# Editing a minibinder against the Trichuris trichiura macrophage migration inhibitory factor homolog

The target was the macrophage migration inhibitory factor homolog from Trichuris trichiura.

Target sequence: MPIFTFSTNVPSENISVDFLKSTSKLIAGMLGKPESYVAVHINGGQKITFGGTDAPAGFGQLLSLGGVGGEKNRSHSAKLFKHLTDGLGIPGNRMYINFVDMRGSDVGYNGSTF

Starting binder sequence: SRAAQRRAVLETMDIVKEAFVALLYGFRGQHNVLVELKAASGGLRRRRIEQAIDALEREKDGRRAEYEARQARLQAELDALS

A model of the two together, with the target as the first chain:
């Protein structure tokens, strides 16, 4: 059940479905989770400032049932930031990603929980 | 050392957590199959599948309680080493 959400002022037309798919594969691989449970939402064209300016920036979250926390997040951050910088052109010092470890009982899916 | 003891407890907590998360994915897979079988079934077969889903959920709840108790004991060990 990894969920990645990301909002950015990068124009929506610069964010392809192929980039969403490559982001999904990255997340499944780095967390060791089945891709069939991965959801990715990248919201482009948003009104955002970072450090008081409107230069390219973004922020988001990676929610997961395990596989995040502590030392693991350093590796995840390195991979995610490189992927977003390479694909969207956002400098690493103009992004935030919040890593959230979820409890199965707090994750609804198909009318029940994990 | 105390530091080595703390690292061992933290590593154990992580391993126990990862094993429980793997179990949750297993329960999810079984639940998915049963829901599909229920949708294709009626009468007594459907009712028996509903009972199987309820039993699966009860088993999952029991495993979660065991996991939480294990983690609480490990957390207490960690706190004692502070």
């Amino acid at each position: 059940m990894p969920i990645f959400t990301f909002s950015t002022n990068v124009p929506s037309e610069n964010i392809s479905v192929d980039f969403l798919k490559s982001t999904s594969k990255l997340i499944a691989g780095m967390l060791g989770k089945p891709e069939s449970y991965v959801a990715v939402h990248i919201n482009g064209g948003q009104k955002i400032t970072f450090g008081g300016t409107d230069a390219p920036a973004g922020f988001g979250q990676l929610l997961s049932l395990g596989g995040v926390g502590g030392e693991k997040n350093r590796s995840h951050s390195a991979k995610l930031f490189k992927h977003l910088t390479d694909g969207l052109g956002i400098p690493g010092n103009r992004m935030y990603i919040n890593f959230v470890d979820m409890r199965g009982s707090d994750v609804g899916y198909n009318g029940s929980t994990f | 050392s105390r530091a080595a003891q703390r690292r061992a407890v933290l590593e154990t907590m992580d391993i126990v957590k990862e094993a429980f998360v793997a179990l949750l994915y297993g329960f999810r897979g079984q639940h998915n199959v049963l829901v599909e079988l229920k949708a294709a079934s009626g009468g007594l077969r459907r009712r028996r599948i509903e009972q199987a889903i309820d039993a699966l959920e009860r088993e999952k709840d029991g495993r979660r309680a065991e996991y939480e108790a294990r983690q609480a004991r490990l957390q207490a060990e960690l706190d004692a080493l502070s």

Every structure and every judgment about binding here came from computation, not from experiment.

1. The first candidate made D14Q and V21W in the binder's first helix, and predicted binding was weaker than for the starting design. Binder D14 had formed a salt bridge with target K72, while binder V21 had rested against target L65. The candidate could not be placed reliably on the target, so its new contacts were unknown. Losing the negative charge or crowding the valine's site with an indole ring could each have been responsible. The starting design remained the incumbent.

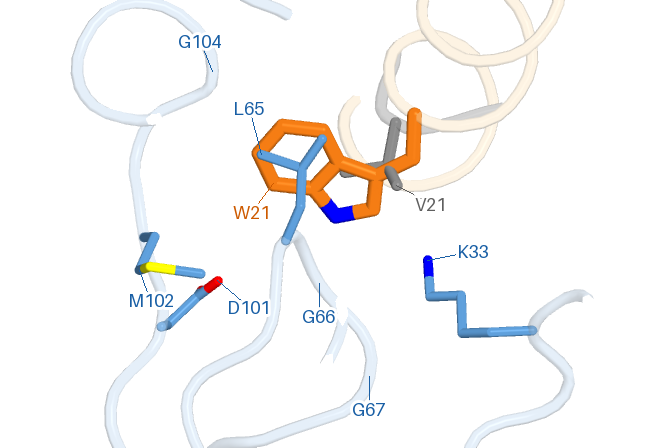
V21W near target L65, G66 and G67, with the old side chain in gray, the new one in orange and target residues in blue. Each close-up shows one of several predicted models, with close polar atoms joined by dashes; the text follows the consensus of the predictions, so the two can differ.

2. The binder edits R28H and E57D were together predicted to impair binding. R28 had lain against target Y37, Y109 and F114 and hydrogen-bonded to the backbone of target T113. E57, in the binder's second helix, had hydrogen-bonded to target S112. Both replacements were shorter and may have fallen short of these partners, but no dependable model of the complex emerged to check this.

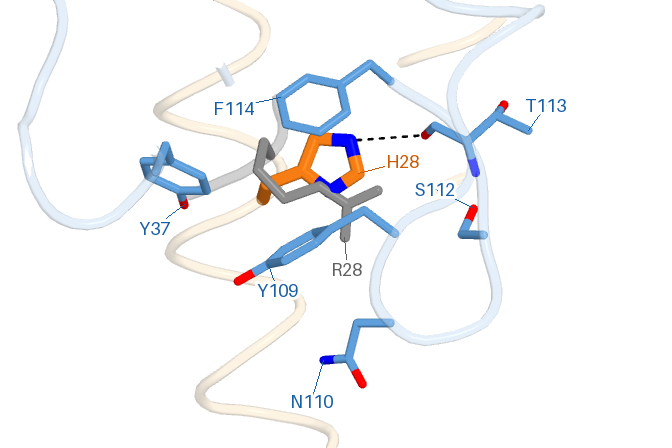
R28H beside target Y37, Y109, T113 and F114.

3. With R28M and H31R in the binder, the modelled interface improved greatly. M28 gave up the arginine's backbone hydrogen bond but kept its packing against target Y37, Y109 and F114, an aromatic patch plausibly suited to a flexible, uncharged side chain. Where H31 had only grazed target S112, R31 packed against it and hydrogen-bonded to the backbone of target N110. Binder N32 also gained a hydrogen bond to that asparagine. The credit could not be divided, and both edits were carried forward in the new incumbent.

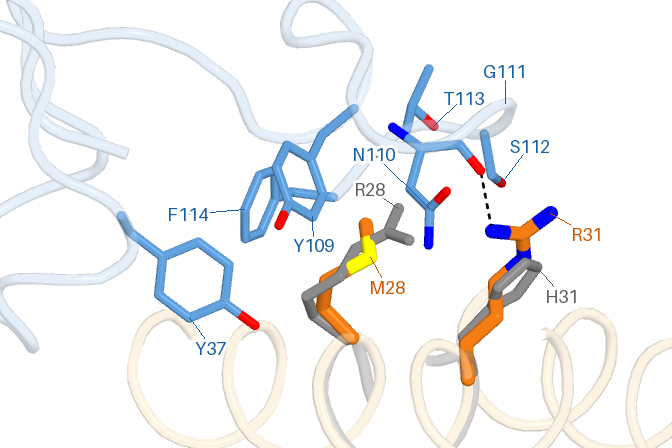
R28M and H31R with target Y37, Y109, N110, S112 and F114.

4. Next came binder L24F and R64K, which were predicted to diminish binding sharply. L24 had nestled against target L65 and F114, and R64 had leaned on target S105 while hydrogen-bonding to the backbone of target F114. The candidate's position on the target was too uncertain to read contacts from. Although each edit kept its residue's chemical class, the change of shape may have mattered at either site.

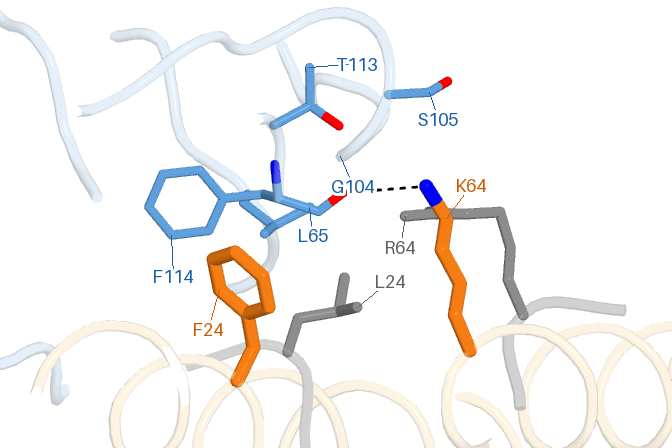
L24F and R64K near target L65, S105 and F114.

5. Predicted binding was far weaker after the binder edits Y25K and N32Q. Y25 had hydrogen-bonded to the backbone of target M1 and packed among target K33, P34, Y37 and F114. Binder N32 had hydrogen-bonded to target Y37 and N110. No trustworthy bound arrangement was found. Lysine probably made a poor substitute for a broad aromatic ring, though glutamine's extra length could also have misplaced the amide.

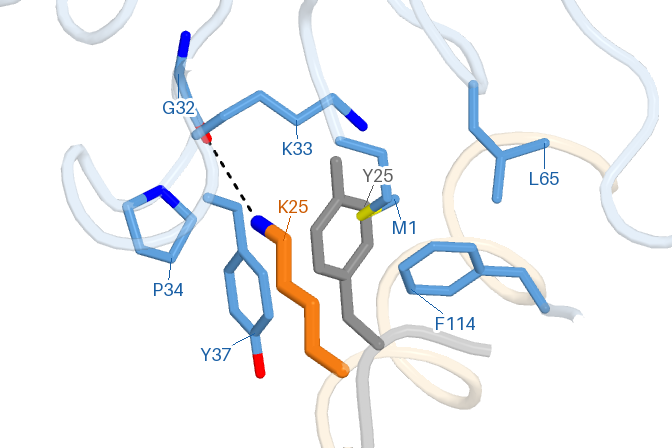
Y25K among target M1, K33, P34, Y37 and F114.

6. When the binder took K17M and E57R, the modelled interface deteriorated. K17's salt bridge with target D101 disappeared, and M17 merely brushed target G66 and K72. R57 found no lasting partner in place of the glutamate's hydrogen bond to target S112. Each edit thus removed a polar interaction for little return, and either could have explained the decline.

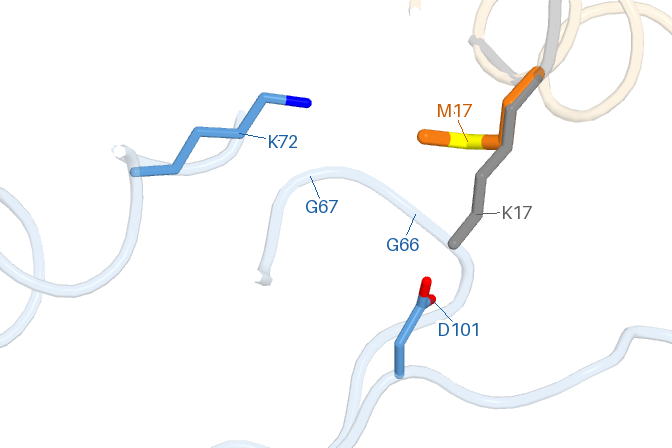
K17M with target G66, K72 and D101.

7. The binder pair L24R and M28L was predicted to destabilize the complex severely. L24 had packed against target L65 and F114, and M28 against the target's aromatic patch, but their replacements could not be located with confidence. A charge at a nonpolar contact was a likely liability. The shorter, branched leucine may also have fitted the rings less well than methionine.

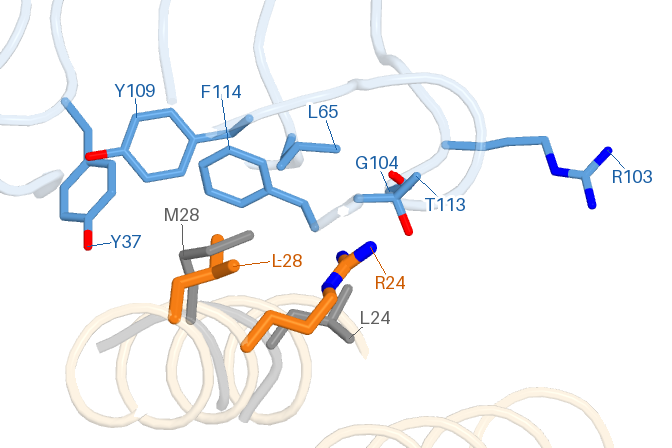
L24R and M28L near target Y37, L65, Y109 and F114.

8. On its own, binder G29H left predicted binding about the same. Glycine had made only glancing contact with target Y37, and histidine did likewise. The position appeared to have room for a larger side chain without making much use of it. The incumbent was retained.

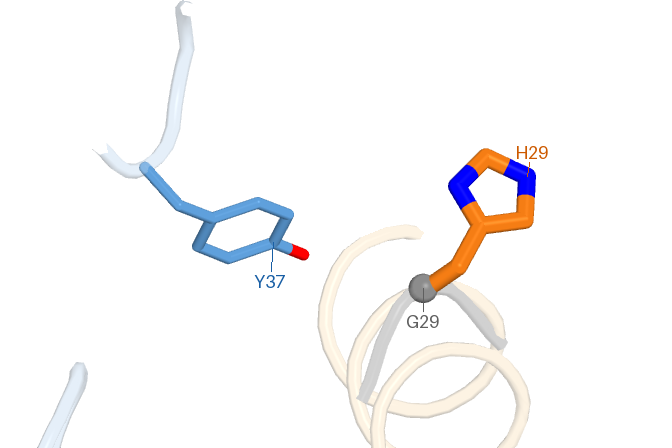
G29H next to target Y37.

9. A candidate bearing D14E and M28Y was predicted to impair binding greatly. In the incumbent, these residues had supplied a salt bridge to target K72 and packing against target Y37, Y109 and F114, respectively. The prediction did not settle on a reliable placement. Since D14E preserved the charge, geometry was the likelier problem: an acid that reached too far, a rigid ring that did not fit, or both.

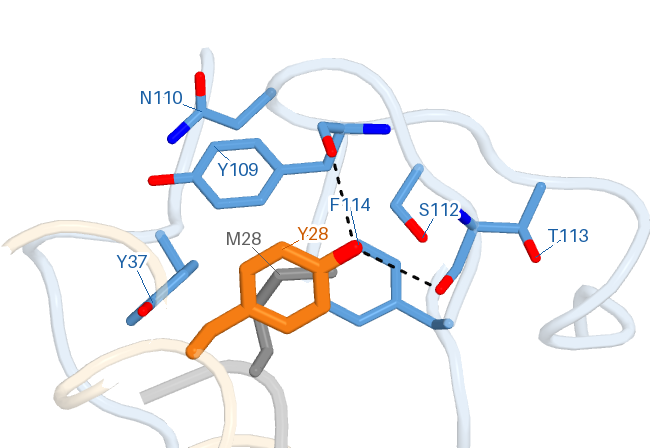
M28Y with target Y37, Y109 and F114.

10. R48E, in the binder's second helix, was predicted to boost binding. Neither the arginine nor the glutamate made persistent contact with the target, so the contacts did not explain the gain. One possibility was that an acid eased repulsion within the binder's run of arginines there. R48E was carried forward in the new incumbent.

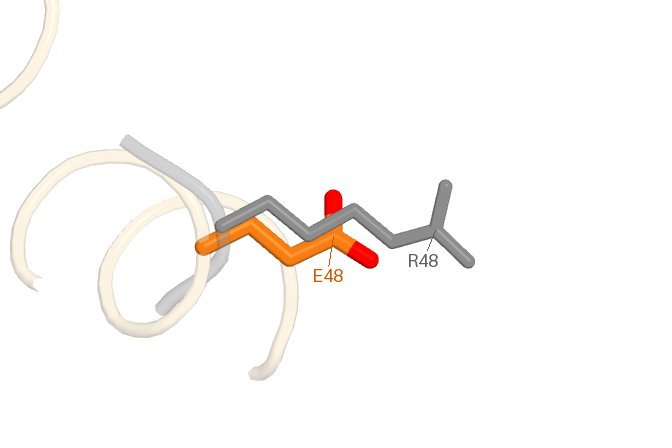
R48E on the binder, with no target residue near enough to be drawn.

11. The modelled interface deteriorated markedly with binder Y25H and G29L. H25 still met target P34 and Y37, but lost the tyrosine's hydrogen bond to target M1 and its packing against target K33, L65 and F114. L29, like glycine, only skimmed target Y37. The losses extended to neighbors: binder L24 parted from target L65, and binder M28 and N32 lost their interactions with target Y37. This pattern suggested that the large ring at position 25 helped seat the helix, although G29L could not be cleared of blame.

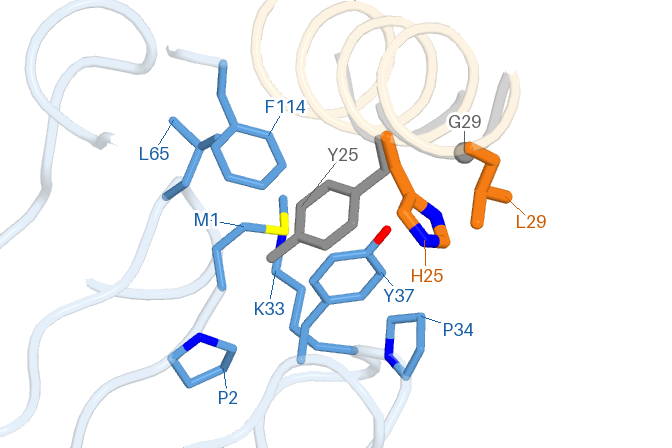
Y25H and G29L near target M1, P34, Y37, L65 and F114.

12. Binder E57L and K60H made predicted binding much weaker. Leucine's side chain could not replace the glutamate's hydrogen bond to target S112 and held no stable contact. K60 had hydrogen-bonded to the backbone of target T113. H60 bonded to the backbone of target F114 instead, while preserving the packing against that residue. The lost serine contact, the shifted backbone bond or both may have loosened the second helix's hold.

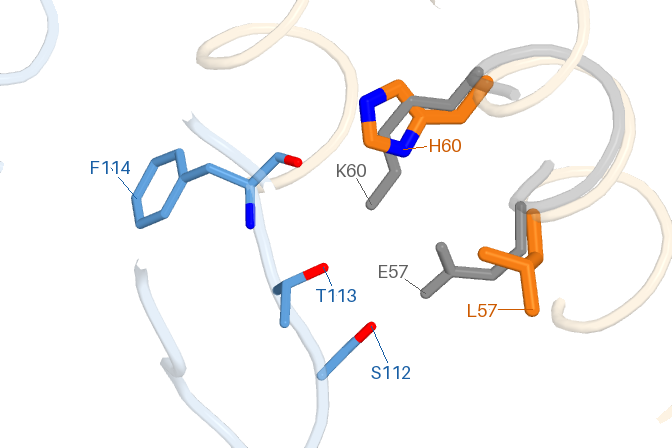
E57L and K60H alongside target S112, T113 and F114.

13. The binder edits M28R and R31H were predicted to diminish binding strongly. They restored the starting residues at these positions while leaving E48 in place. M28 had covered the target's aromatic patch and R31 had engaged target N110 and S112, and without them no convincing bound model was obtained. This supported the value of the pair introduced in candidate 3, again without separating its members.

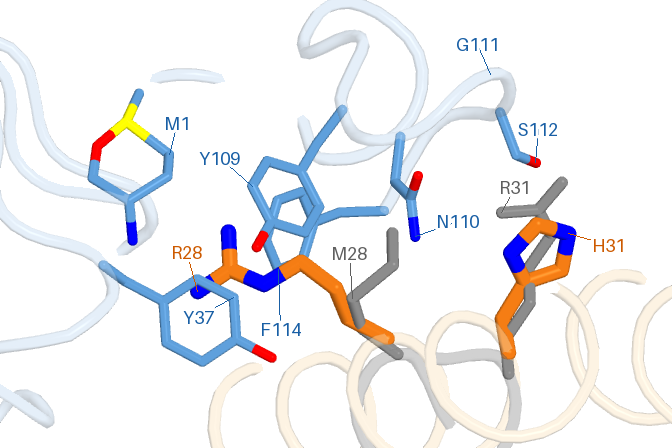
M28R and R31H, with the candidate laid onto the earlier design's pose, near target Y37, Y109, N110, S112 and F114.

14. With L24A and R64K in the binder, predicted binding was far weaker. A24 still touched target F114 but no longer reached target L65. K64 kept the hydrogen bond to the backbone of target F114 but lost the packing against target S105. A new hydrogen bond from binder K17 to the backbone of target M102 evidently did not compensate. Reduced packing was a reasonable explanation, though R64K also appeared in candidate 4 and could have driven both results.

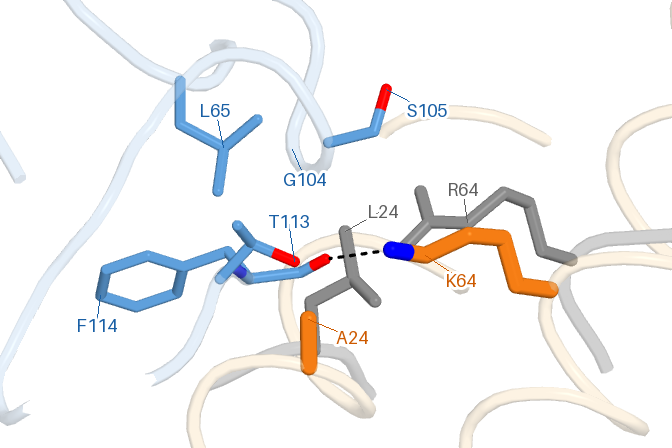
L24A and R64K with target L65, S105 and F114.

15. Combining binder N32H with Q75R was predicted to destabilize the complex greatly. H32 retained the hydrogen bond to target N110 but not the one to target Y37. Binder M28 also lost its packing against that tyrosine and picked up target T113. Position 75 had no consistent target contact before or after, which made the disturbance around target Y37 the more plausible cause.

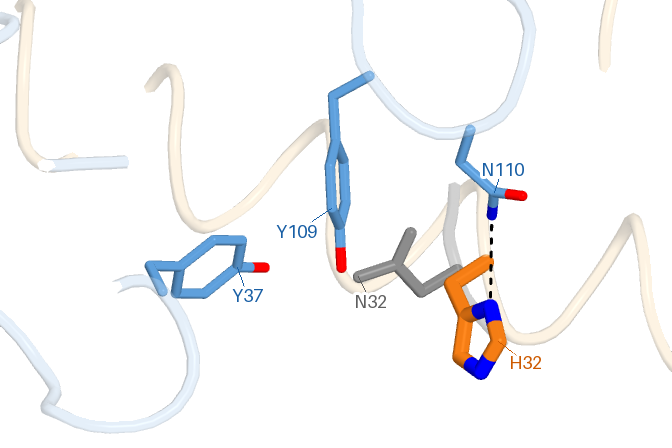
N32H beside target Y37, Y109 and N110.

16. After binder E18K and E57Y, the modelled interface deteriorated steeply. E18 had packed against target G66, hydrogen-bonded to the backbone of target G67 and formed a salt bridge with target K72. K18 kept none of this, as might be expected of a positive charge brought near another lysine. Y57 hydrogen-bonded to target T113 instead of target S112, an exchange that may have added to the cost.

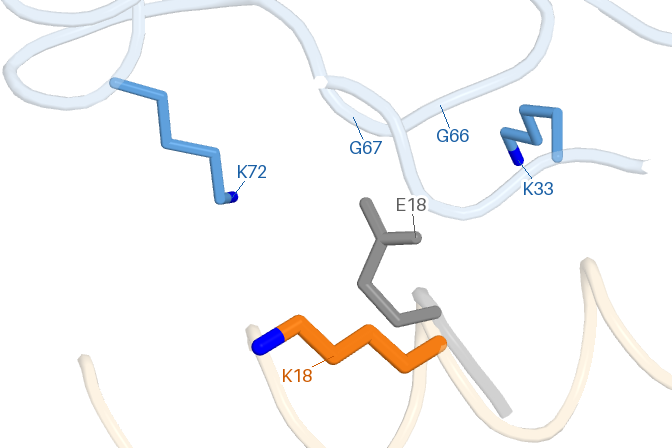
E18K near target G66, G67 and K72.

17. The single binder edit E77R made no appreciable difference to predicted binding. Neither side chain held a contact with the target, consistent with a position outside the interface that could accept either charge. The edit was not carried forward.

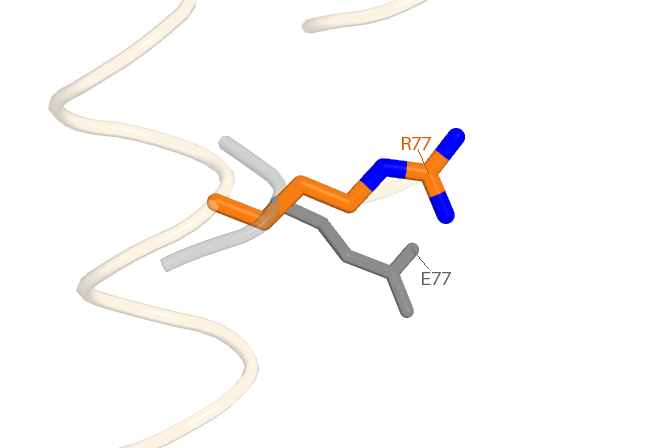
E77R on the binder, with no target residue within drawing distance.

18. Together, binder A22D and G29H were predicted to improve binding. Position 22 had no sustained target contact with either residue, and position 29 still only grazed target Y37. Binder V21, however, gained packing against target G66, perhaps through a small shift of the helix. G29H alone had been neutral on an earlier incumbent, which hinted at a role for A22D or the combination, but the edited residues' own contacts gave no explanation. This candidate became the incumbent.

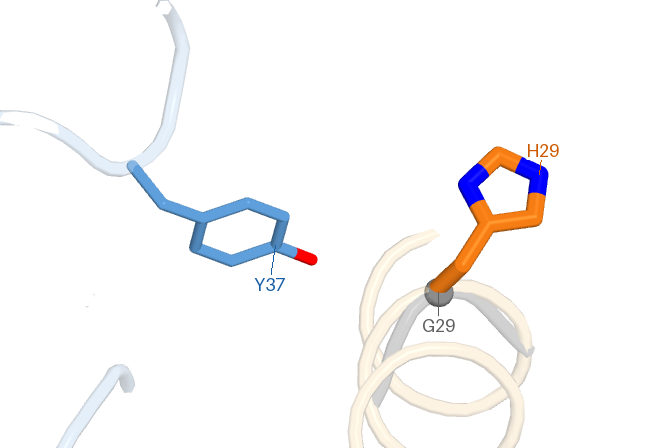
G29H shown with target Y37.

19. Binder Y25F and R31K were predicted to impair binding severely. F25 preserved the ring's packing and also lay against target M1, but without the hydroxyl it lost the hydrogen bond to that residue's backbone. K31 hydrogen-bonded to target S112 rather than to the backbone of target N110. Binder N32 lost its bond to target N110, and binder E57 its bond to target S112. These conservative edits appeared to have disrupted a polar network that packing could not replace, with the share of each unresolved.

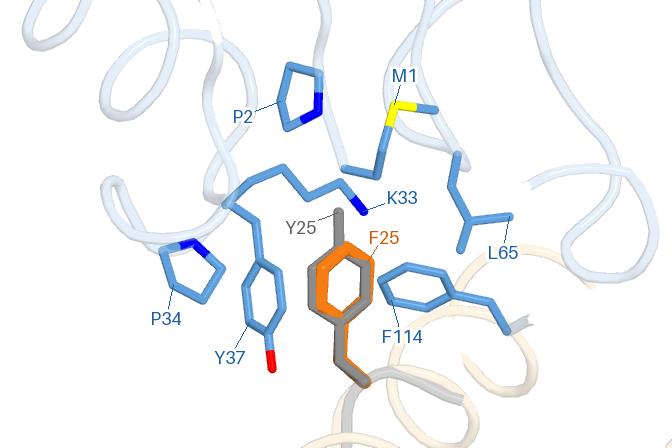
Y25F among target M1, K33, P34, Y37, L65 and F114.

The best design overall was candidate 18, which carried A22D, R28M, G29H, H31R and R48E. Its interface was modelled with confidence, and its predicted binding was far stronger than that of the starting design.

Final binder sequence: SRAAQRRAVLETMDIVKEAFVDLLYGFMHQRNVLVELKAASGGLRRREIEQAIDALEREKDGRRAEYEARQARLQAELDALS

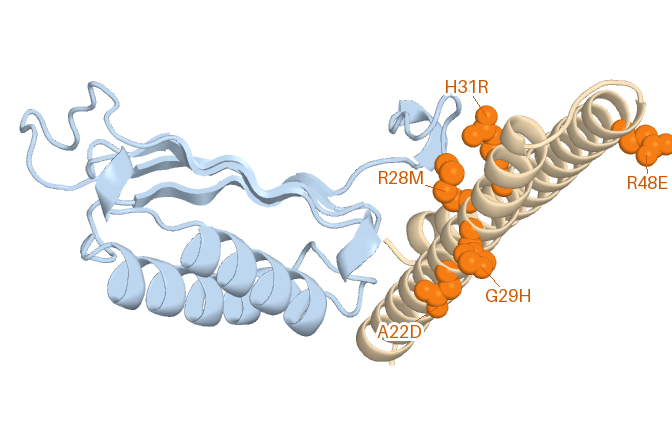
The whole final complex, with the target in pale blue, the binder in pale orange and the side chains that differ from the start as orange spheres.

Against this target, the predictions favored a nonpolar center on the binder's first helix: V21 against target L65 and G66, L24 against target L65 and F114, and a flexible M28 against target Y37, Y109 and F114. At binder position 25 they favored tyrosine, which offered both a broad ring for packing and a hydroxyl for the backbone of target M1.

Around that center, they favored polar side chains of matching charge and reach. Acidic binder D14 and E18 paired with target K72, and basic binder K17 with target D101. A long arginine at binder position 31 reached the backbone of target N110, while a short amide at position 32 linked target Y37 and N110. From the second helix, binder E57 hydrogen-bonded to target S112, and the long, basic K60 and R64 to the target backbone at T113 and F114. Acids at binder positions 22 and 48 accompanied predicted gains without steady contacts of their own.

The changes to avoid were those seen in candidates with weaker predicted binding: adding charge or bulk to the nonpolar center, trimming its side chains, removing or reversing the salt-bridging charges, and swapping hydrogen-bonding residues for near relatives of different reach. Because most edits were made in pairs, the predictions supported this overall pattern more firmly than a rule for any single position.